Target, a thioredoxin domain-containing protein from Tremellomycetes: MLGQLSRPVRLSVAPLRTILTQRAFHASPIARDHILDASNEVFEKRALDADNSKPVLVDFYASWCQPCRVLTPLLKRVTGPESNYDLLTINVDEYPEVAAKYKVSALPTVVAFKNGAVKNKFVGFRGQDDINKFLGML

Starting binder, an antibody Fv: VH: QVQLVQSGAEVKKPGASVKVSCKAFGYTFTLYLIHWVRQAPGQGLEWVGWIEPEYGVTKYAQKFQGRVTMTRDTSISTAYMELSRLRSDDTAVYYCARGDYFDYFWGMAVWGQGTMVTVSS VL: DIQMTQSPSSVSASVGDRVTIACRASQDVEDILNWYQQRPGKAPQLLIYAASSLHSGVPSRFSGSGSGTDFTLTINSLQPEDFATYYCQQNVLGLATFGGGTKLEIK

Co-folded model of the target and the binder:
Amino acid sequence: MLGQLSRPVRLSVAPLRTILTQRAFHASPIARDHILDASNEVFEKRALDADNSKPVLVDFYASWCQPCRVLTPLLKRVTGPESNYDLLTINVDEYPEVAAKYKVSALPTVVAFKNGAVKNKFVGFRGQDDINKFLGML
Amino acid sequence: QVQLVQSGAEVKKPGASVKVSCKAFGYTFTLYLIHWVRQAPGQGLEWVGWIEPEYGVTKYAQKFQGRVTMTRDTSISTAYMELSRLRSDDTAVYYCARGDYFDYFWGMAVWGQGTMVTVSS
Amino acid sequence: DIQMTQSPSSVSASVGDRVTIACRASQDVEDILNWYQQRPGKAPQLLIYAASSLHSGVPSRFSGSGSGTDFTLTINSLQPEDFATYYCQQNVLGLATFGGGTKLEIK
């Protein structure tokens, strides 16, 4: 009876080192990796950060959007921790409120944020050269 | 050469189901949406929904949610719309239409010939 | 759902007239607005996409204008073959809604 009351049994289910790994992942977003399928909370923290001068491209997409599937890989090639731009993707079917707030009415739509504010955007598919031109204007 | 060909007319009783087919020709079937639009006699156009053929993702108008199922068979470039628990006010011509170009939503440029579905007791 | 309201529901006009058909969305649809022509007994045909762009093969007497919530289709120098019903349709985020239609009768 006393042994079962010491519910450290719950602790044996999830090793402490695993928990620390998860906490370290949370505590240090040093990974400027692509943030795929961002939540509303992650979008607010990463795109709306007024102190972040590194532009964040927010790729609004849906699973049914054929041109979106072609665009996202092109964006990945020119964004990330080793570049001057971050990438964040949002599924508009999962977060329609974010899409509505930024007047995303057609897909794909890419909105670039800098210093927490919208800097520029484009609507529709663009090839690599046009993406590079867009980035150069940020 | 781009063409959508639909199955023939159907006569059904209330409570039955109907399944209409739409075969695509002259383009890569999986690169475009297939919309379904109906028109009751003497009435306007009513959007039913669409299917994205590559992954089978669907969206339905709220009015049809729970009664319509859209599917496809990519090996024969064919889309299907099934409407269940038919009522007399489901009597309509049912059209399939190809939607969207790559850069933007461009509307429905290619339409099938329509399939008359008559629901009567 | 976004509601689309067309006016008038019908209009009679003579060959050579200018006719304007209105379409209003219940909320902002930007320029994601299409126009269709349906002749009696035929499937609809796309006339205009993106509010103002003529679809391939559409005569230049057709034009579209507007953005946001208020849109118009204009037919200049009406021809006998323009006897048809006209529908607007919004397509925001892939959710289509048609207007109720405007029947154009040639006097």

The site spans target W64 to R69, the loop from V104 to L107, and nearby D93 and V123. CDR-H2 meets W64, Q66 and R69, CDR-H3 reaches P67, A106 and V123, and VL gathers around S105. Binder residues are marked VH or VL and numbered sequentially along each chain; unmarked residues belong to the target. All structures and binding effects are computed, not measured, and may be mistaken.

## Mutant 1

How does VL I32->T look for binding?

Prediction: Promising, as binding improves. In CDR-L1, isoleucine rests against target S105 and A106, while threonine meets only S105. A smaller, more polar side chain may suit the serine, though the contacts alone do not explain the gain. This mutant becomes the baseline.

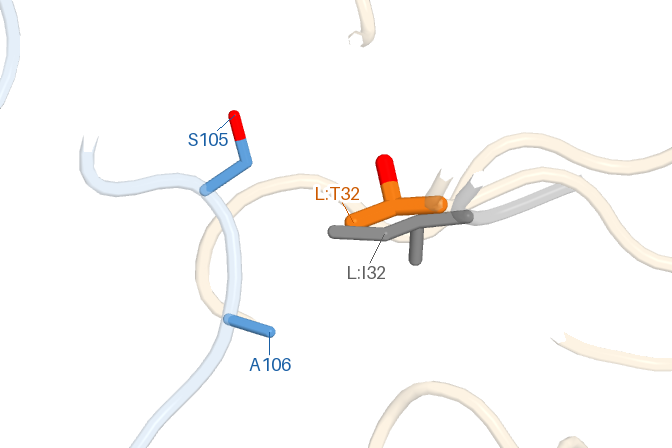
VL I32->T, with the old side chain gray, the new one orange, and target S105 and A106 blue. Throughout, dashed lines are the polar contacts of just the one model drawn; the text follows the consensus of the predictions, so the two can differ.

## Mutant 2

Is VL V92->L beneficial, detrimental or neutral?

Prediction: Strongly detrimental. The CDR-L3 valine sits against target S105, and with leucine the binder cannot be placed reliably. The longer side chain may crowd this loop. Valine stays.

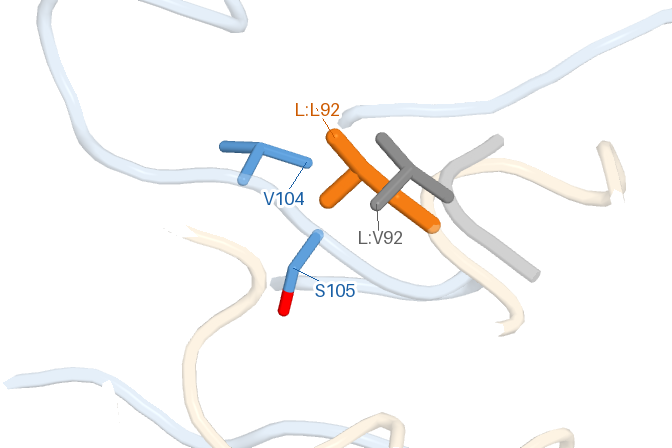
VL V92->L beside target V104 and S105.

## Mutant 3

Does VH G99->D do anything to binding?

Prediction: Not really. Neither residue holds a target contact from this CDR-H3 position. Elsewhere, VH Y101 and VH W106 gain hydrogen bonds to the backbone of target Q66 and L107, respectively, without a net benefit. The edit is not kept.

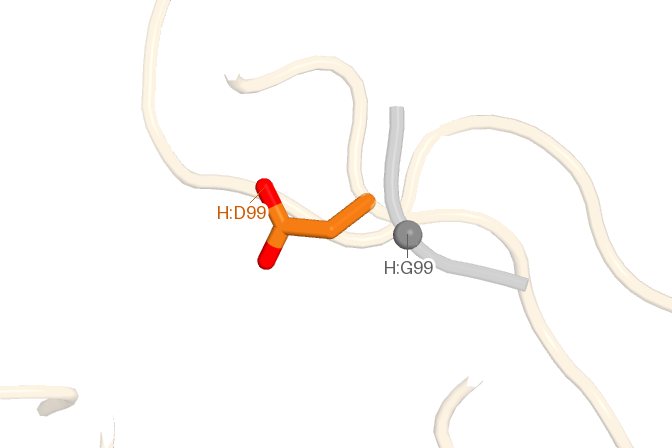
VH G99->D, with no target residue near enough to show.

## Mutant 4

How does binding fare with VH E52->D?

Prediction: Poorly, with a steep decline. The CDR-H2 glutamate lies against target W64, hydrogen-bonds to Q66 and forms a salt bridge with R69. Aspartate gives no dependable pose. It keeps the charge but is one carbon shorter, so it may lack the reach in this baseline, which stands.

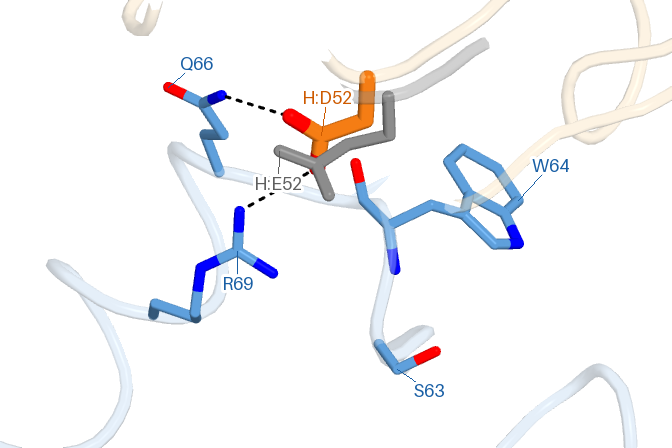
VH E52->D among target S63, W64, Q66 and R69.

## Mutant 5

Which label fits VH F102->M: beneficial, detrimental or neutral?

Prediction: Neutral. The CDR-H3 phenylalanine leans on target P67, whereas methionine only grazes F125, and VL E30 loses its contact with S105. The ring seems dispensable here, but the baseline is unchanged.

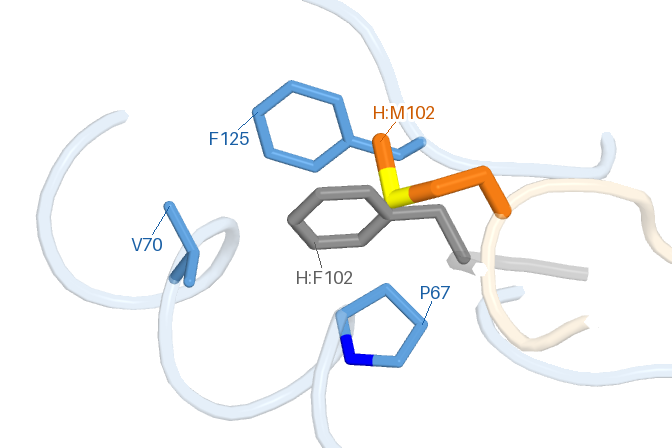
VH F102->M near target P67, V70 and F125.

## Mutant 6

Does VL L93->Q affect binding at all?

Prediction: Yes, it weakens it greatly. This CDR-L3 leucine nestles against target V104, S105 and L107, and its backbone hydrogen-bonds to that of S105. Glutamine leaves the binding mode uncertain, probably because a polar amide suits that nonpolar patch poorly. Leucine stays.

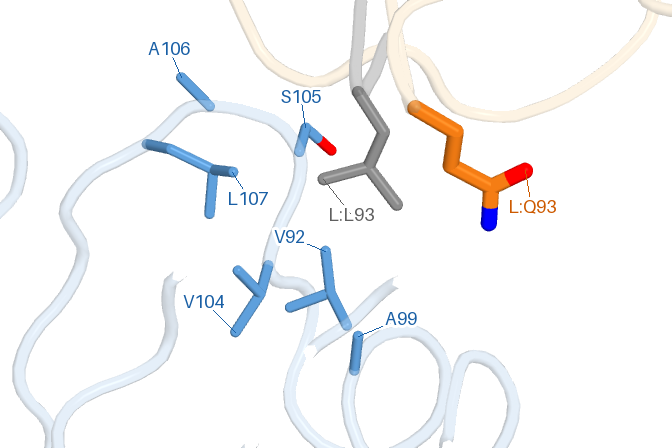
VL L93->Q laid onto the baseline pose, near target V104, S105, A106 and L107.

## Mutant 7

What is the outlook for VL V29->Q?

Prediction: Poor; binding deteriorates sharply. The CDR-L1 valine only brushes target S105, yet glutamine yields no reliable complex. So light a contact cannot explain the loss; valine may instead support its own loop. The edit is dropped.

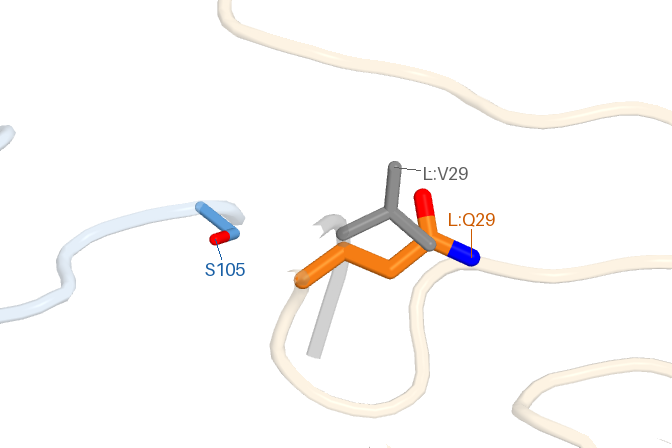
VL V29->Q laid onto the baseline pose, beside target S105.

## Mutant 8

Is VL V92->I best called beneficial, detrimental or neutral?

Prediction: Detrimental, by a wide margin. Isoleucine keeps valine's branching and adds just one carbon, but the fit against target S105 gives way to an uncertain pose. Together with the leucine result, this suggests a tight size limit. Valine remains.

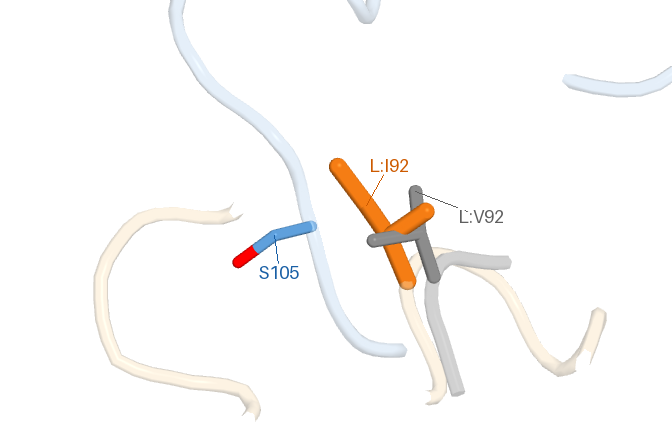
VL V92->I next to target S105.

## Mutant 9

Does VH Y32->H make any difference to binding?

Prediction: Not really, it is neutral. Neither ring keeps a steady hold on the target from this CDR-H1 position, which may be why the swap is tolerated. The baseline keeps tyrosine.

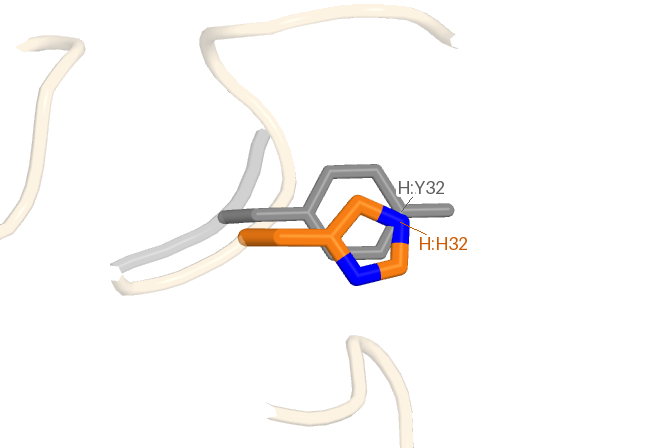
VH Y32->H, with no target residue within drawing range.

## Mutant 10

How does VH F105->T + VL T32->L look for binding?

Prediction: Promising; binding improves. In CDR-H3, threonine gives up phenylalanine's contact with target A106, while the VL leucine adds A106 to the existing S105 contact. The pose shifts, VH E54 loses its hydrogen bond to Q66, and VH V57 and VH K59 leave W64. Nonpolar cover of A106 appears to pass between the two positions, but neither edit can be credited alone. Both enter the baseline.

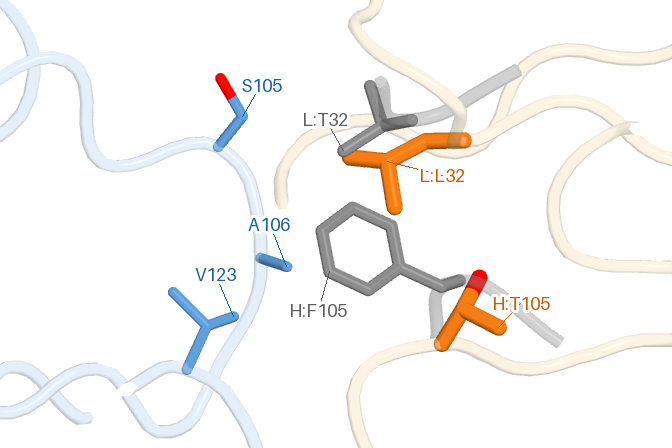
VH F105->T + VL T32->L around target S105, A106 and V123.

## Mutant 11

Beneficial, detrimental or neutral: which describes VH Y101->H?

Prediction: Severely detrimental. This CDR-H3 tyrosine now hydrogen-bonds to the backbone of target W64 and Q66 and presses against Q66 and P67. Histidine makes no lasting contact, plausibly because it is too short. VH V57 and VH K59 return to W64, and VH F102 to P67, without making up the loss. Tyrosine stays.

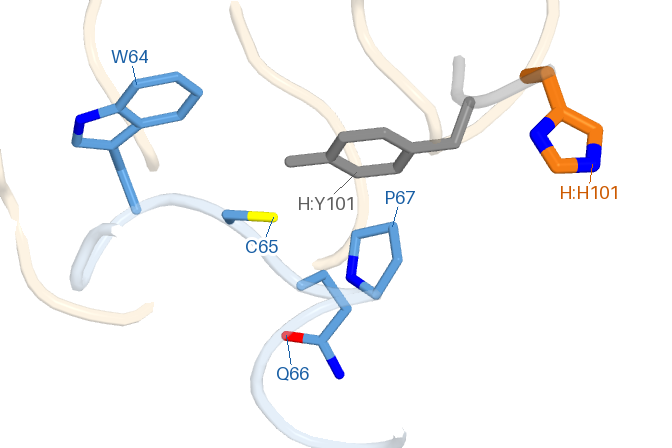
VH Y101->H beside target W64, C65, Q66 and P67.

## Mutant 12

Does VH Y55->D change binding at all?

Prediction: Not appreciably. In CDR-H2, a ring lying against target R69 is exchanged for a salt bridge to it, while VH Y101 loses its hydrogen bond to the W64 backbone. Gains and losses may cancel. The edit is not carried forward.

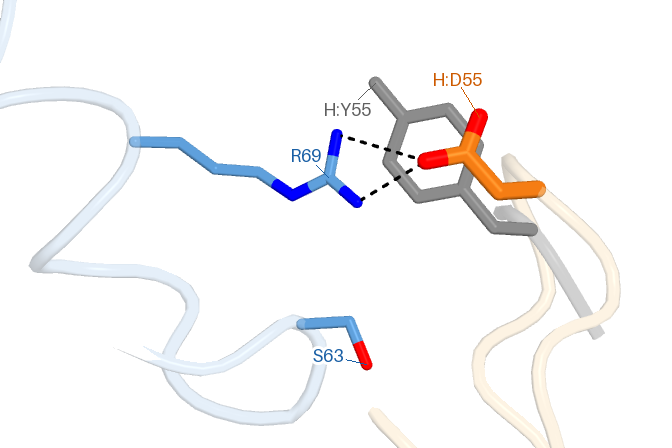
VH Y55->D near target S63 and R69.

## Mutant 13

How does binding look with VH Y101->L?

Prediction: Poor; it falls steeply. Leucine's side chain cannot make tyrosine's hydrogen bonds to the backbone of target W64 and Q66, and no trustworthy pose emerges. As with histidine, the likely lack is a long ring tipped by a hydroxyl. The baseline stands.

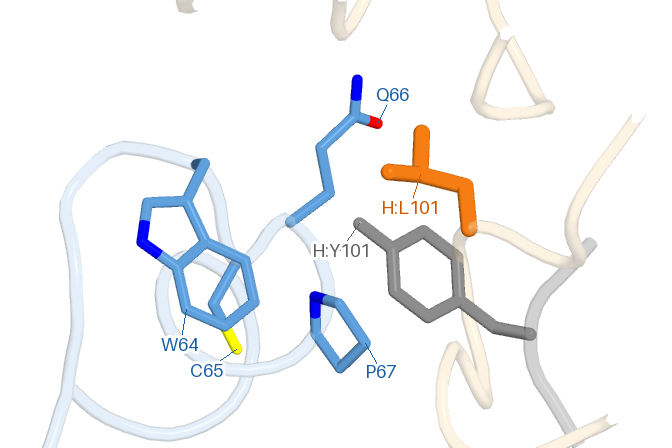
VH Y101->L with target W64, C65, Q66 and P67.

## Mutant 14

Does VH L31->Y count as beneficial, detrimental or neutral?

Prediction: Detrimental. Both residues merely skim target Q66 from CDR-H1, but VH Y101 loses its hydrogen bond to the W64 backbone. That bond also disappears in neutral mutant 12, so it is an incomplete explanation. Leucine stays.

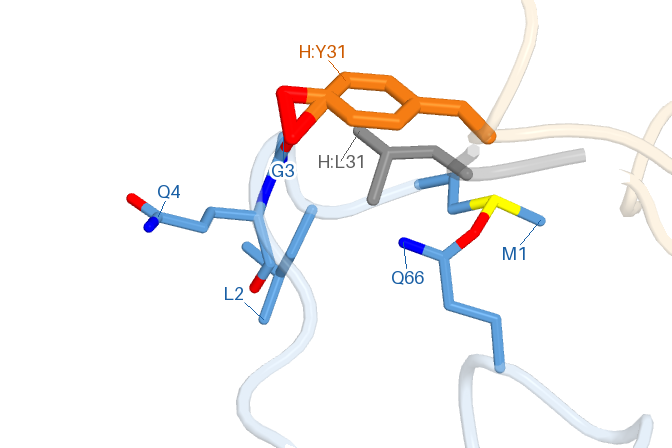
VH L31->Y near target Q66 and M1 to Q4.

## Mutant 15

On the present baseline, does VH E52->D do anything to binding?

Prediction: Yes, it strengthens it. Aspartate keeps glutamate's contact with target W64 and its salt bridge to R69. VH Y101 trades its hydrogen bond to the W64 backbone for bonds to the backbone of L107 and F125, and VH W106 settles against W64. The same edit is very harmful in mutant 4, so the pose shift in mutant 10 may be what lets a shorter acid fit. This becomes the baseline.

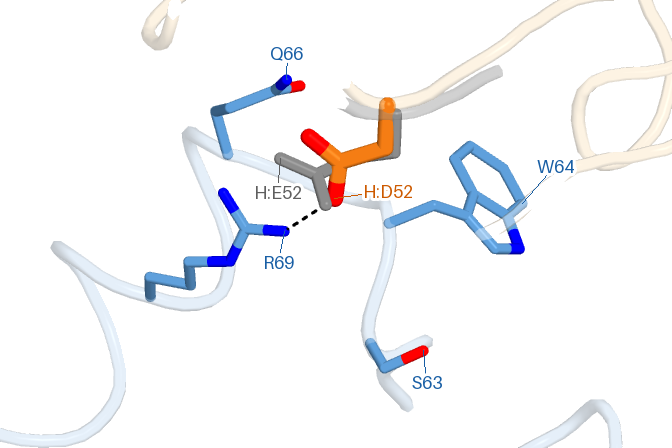
VH E52->D beside target S63, W64, Q66 and R69.

## Mutant 16

What is the outlook for VH D103->G?

Prediction: Poor, with a large loss of binding. The CDR-H3 aspartate lightly touches target G124, F125 and R126; glycine no longer reaches R126. The pose moves, VH Y101 loses its bonds to L107 and F125, and VH Y104 leaves A106. Glycine may loosen the loop, and it removes a negative charge near the arginine. Aspartate stays.

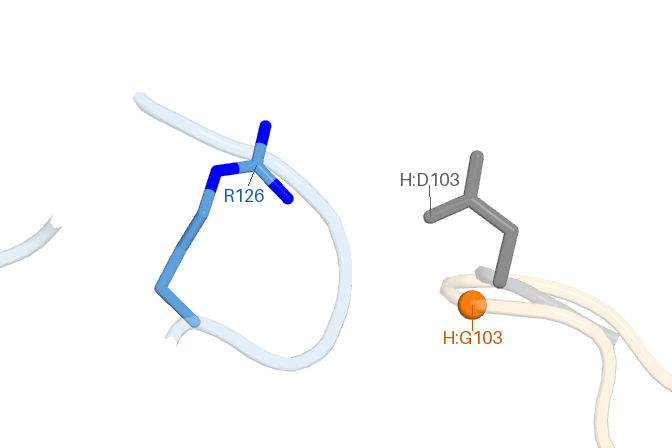
VH D103->G next to target R126.

## Mutant 17

Which label suits VH Y32->F: beneficial, detrimental or neutral?

Prediction: Detrimental. Either ring only grazes target Q66, but the binder repositions. VH D52 and VH W106 come off W64, and VH Y101 loses its bond to F125, while new contacts form with C65, Q66 and F125. Since histidine is tolerated on an earlier baseline, a polar group here may help position the loops. The edit is dropped.

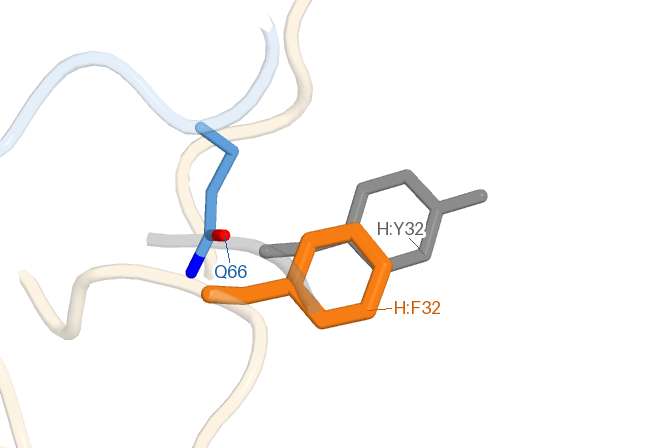
VH Y32->F beside target Q66.

## The resulting design

Mutant 15 is the best overall: VH: QVQLVQSGAEVKKPGASVKVSCKAFGYTFTLYLIHWVRQAPGQGLEWVGWIDPEYGVTKYAQKFQGRVTMTRDTSISTAYMELSRLRSDDTAVYYCARGDYFDYTWGMAVWGQGTMVTVSS VL: DIQMTQSPSSVSASVGDRVTIACRASQDVEDLLNWYQQRPGKAPQLLIYAASSLHSGVPSRFSGSGSGTDFTLTINSLQPEDFATYYCQQNVLGLATFGGGTKLEIK

It differs from the start by VH E52->D + VH F105->T + VL I32->L and is predicted to bind far better, with a confidently modelled interface.

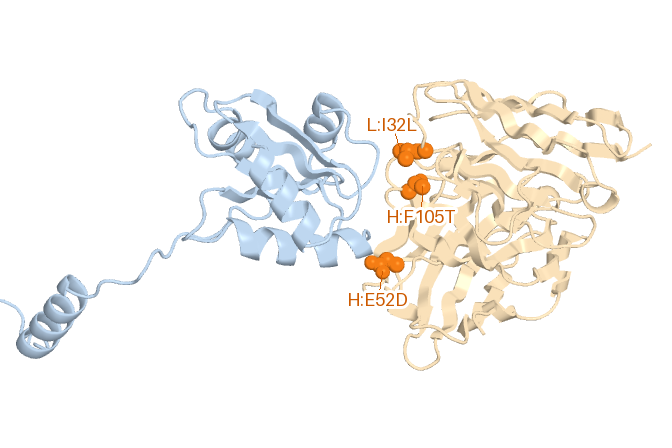
The whole complex, with the target pale blue, the binder pale orange, and side chains that differ from the start as orange spheres.

## What this target wants

The predictions favor nonpolar and aromatic cover for target W64, supplied by VH L33, VH W50 and VH W106. Charge pairs flank it: VH K59 with D93, and an acid at VH 52 with R69. The preferred length of that acid depends on the surrounding design.

In CDR-H3, they favor tyrosine at VH 101 to reach the target backbone and aspartate over glycine at VH 103, with VH Y104 covering A106 and V123. Along the S105 loop, they favor compact valine at VL 92, leucine at VL 93, and leucine at VL 32 together with threonine at VH 105.

VH 55 and VH 102 show some latitude. The predictions argue against extra bulk at VL 92 or VH 31, glutamine at VL 29 or VL 93, histidine or leucine at VH 101, and phenylalanine at VH 32. Even residues that scarcely meet the target deserve care, since they may hold the contacting loops in place.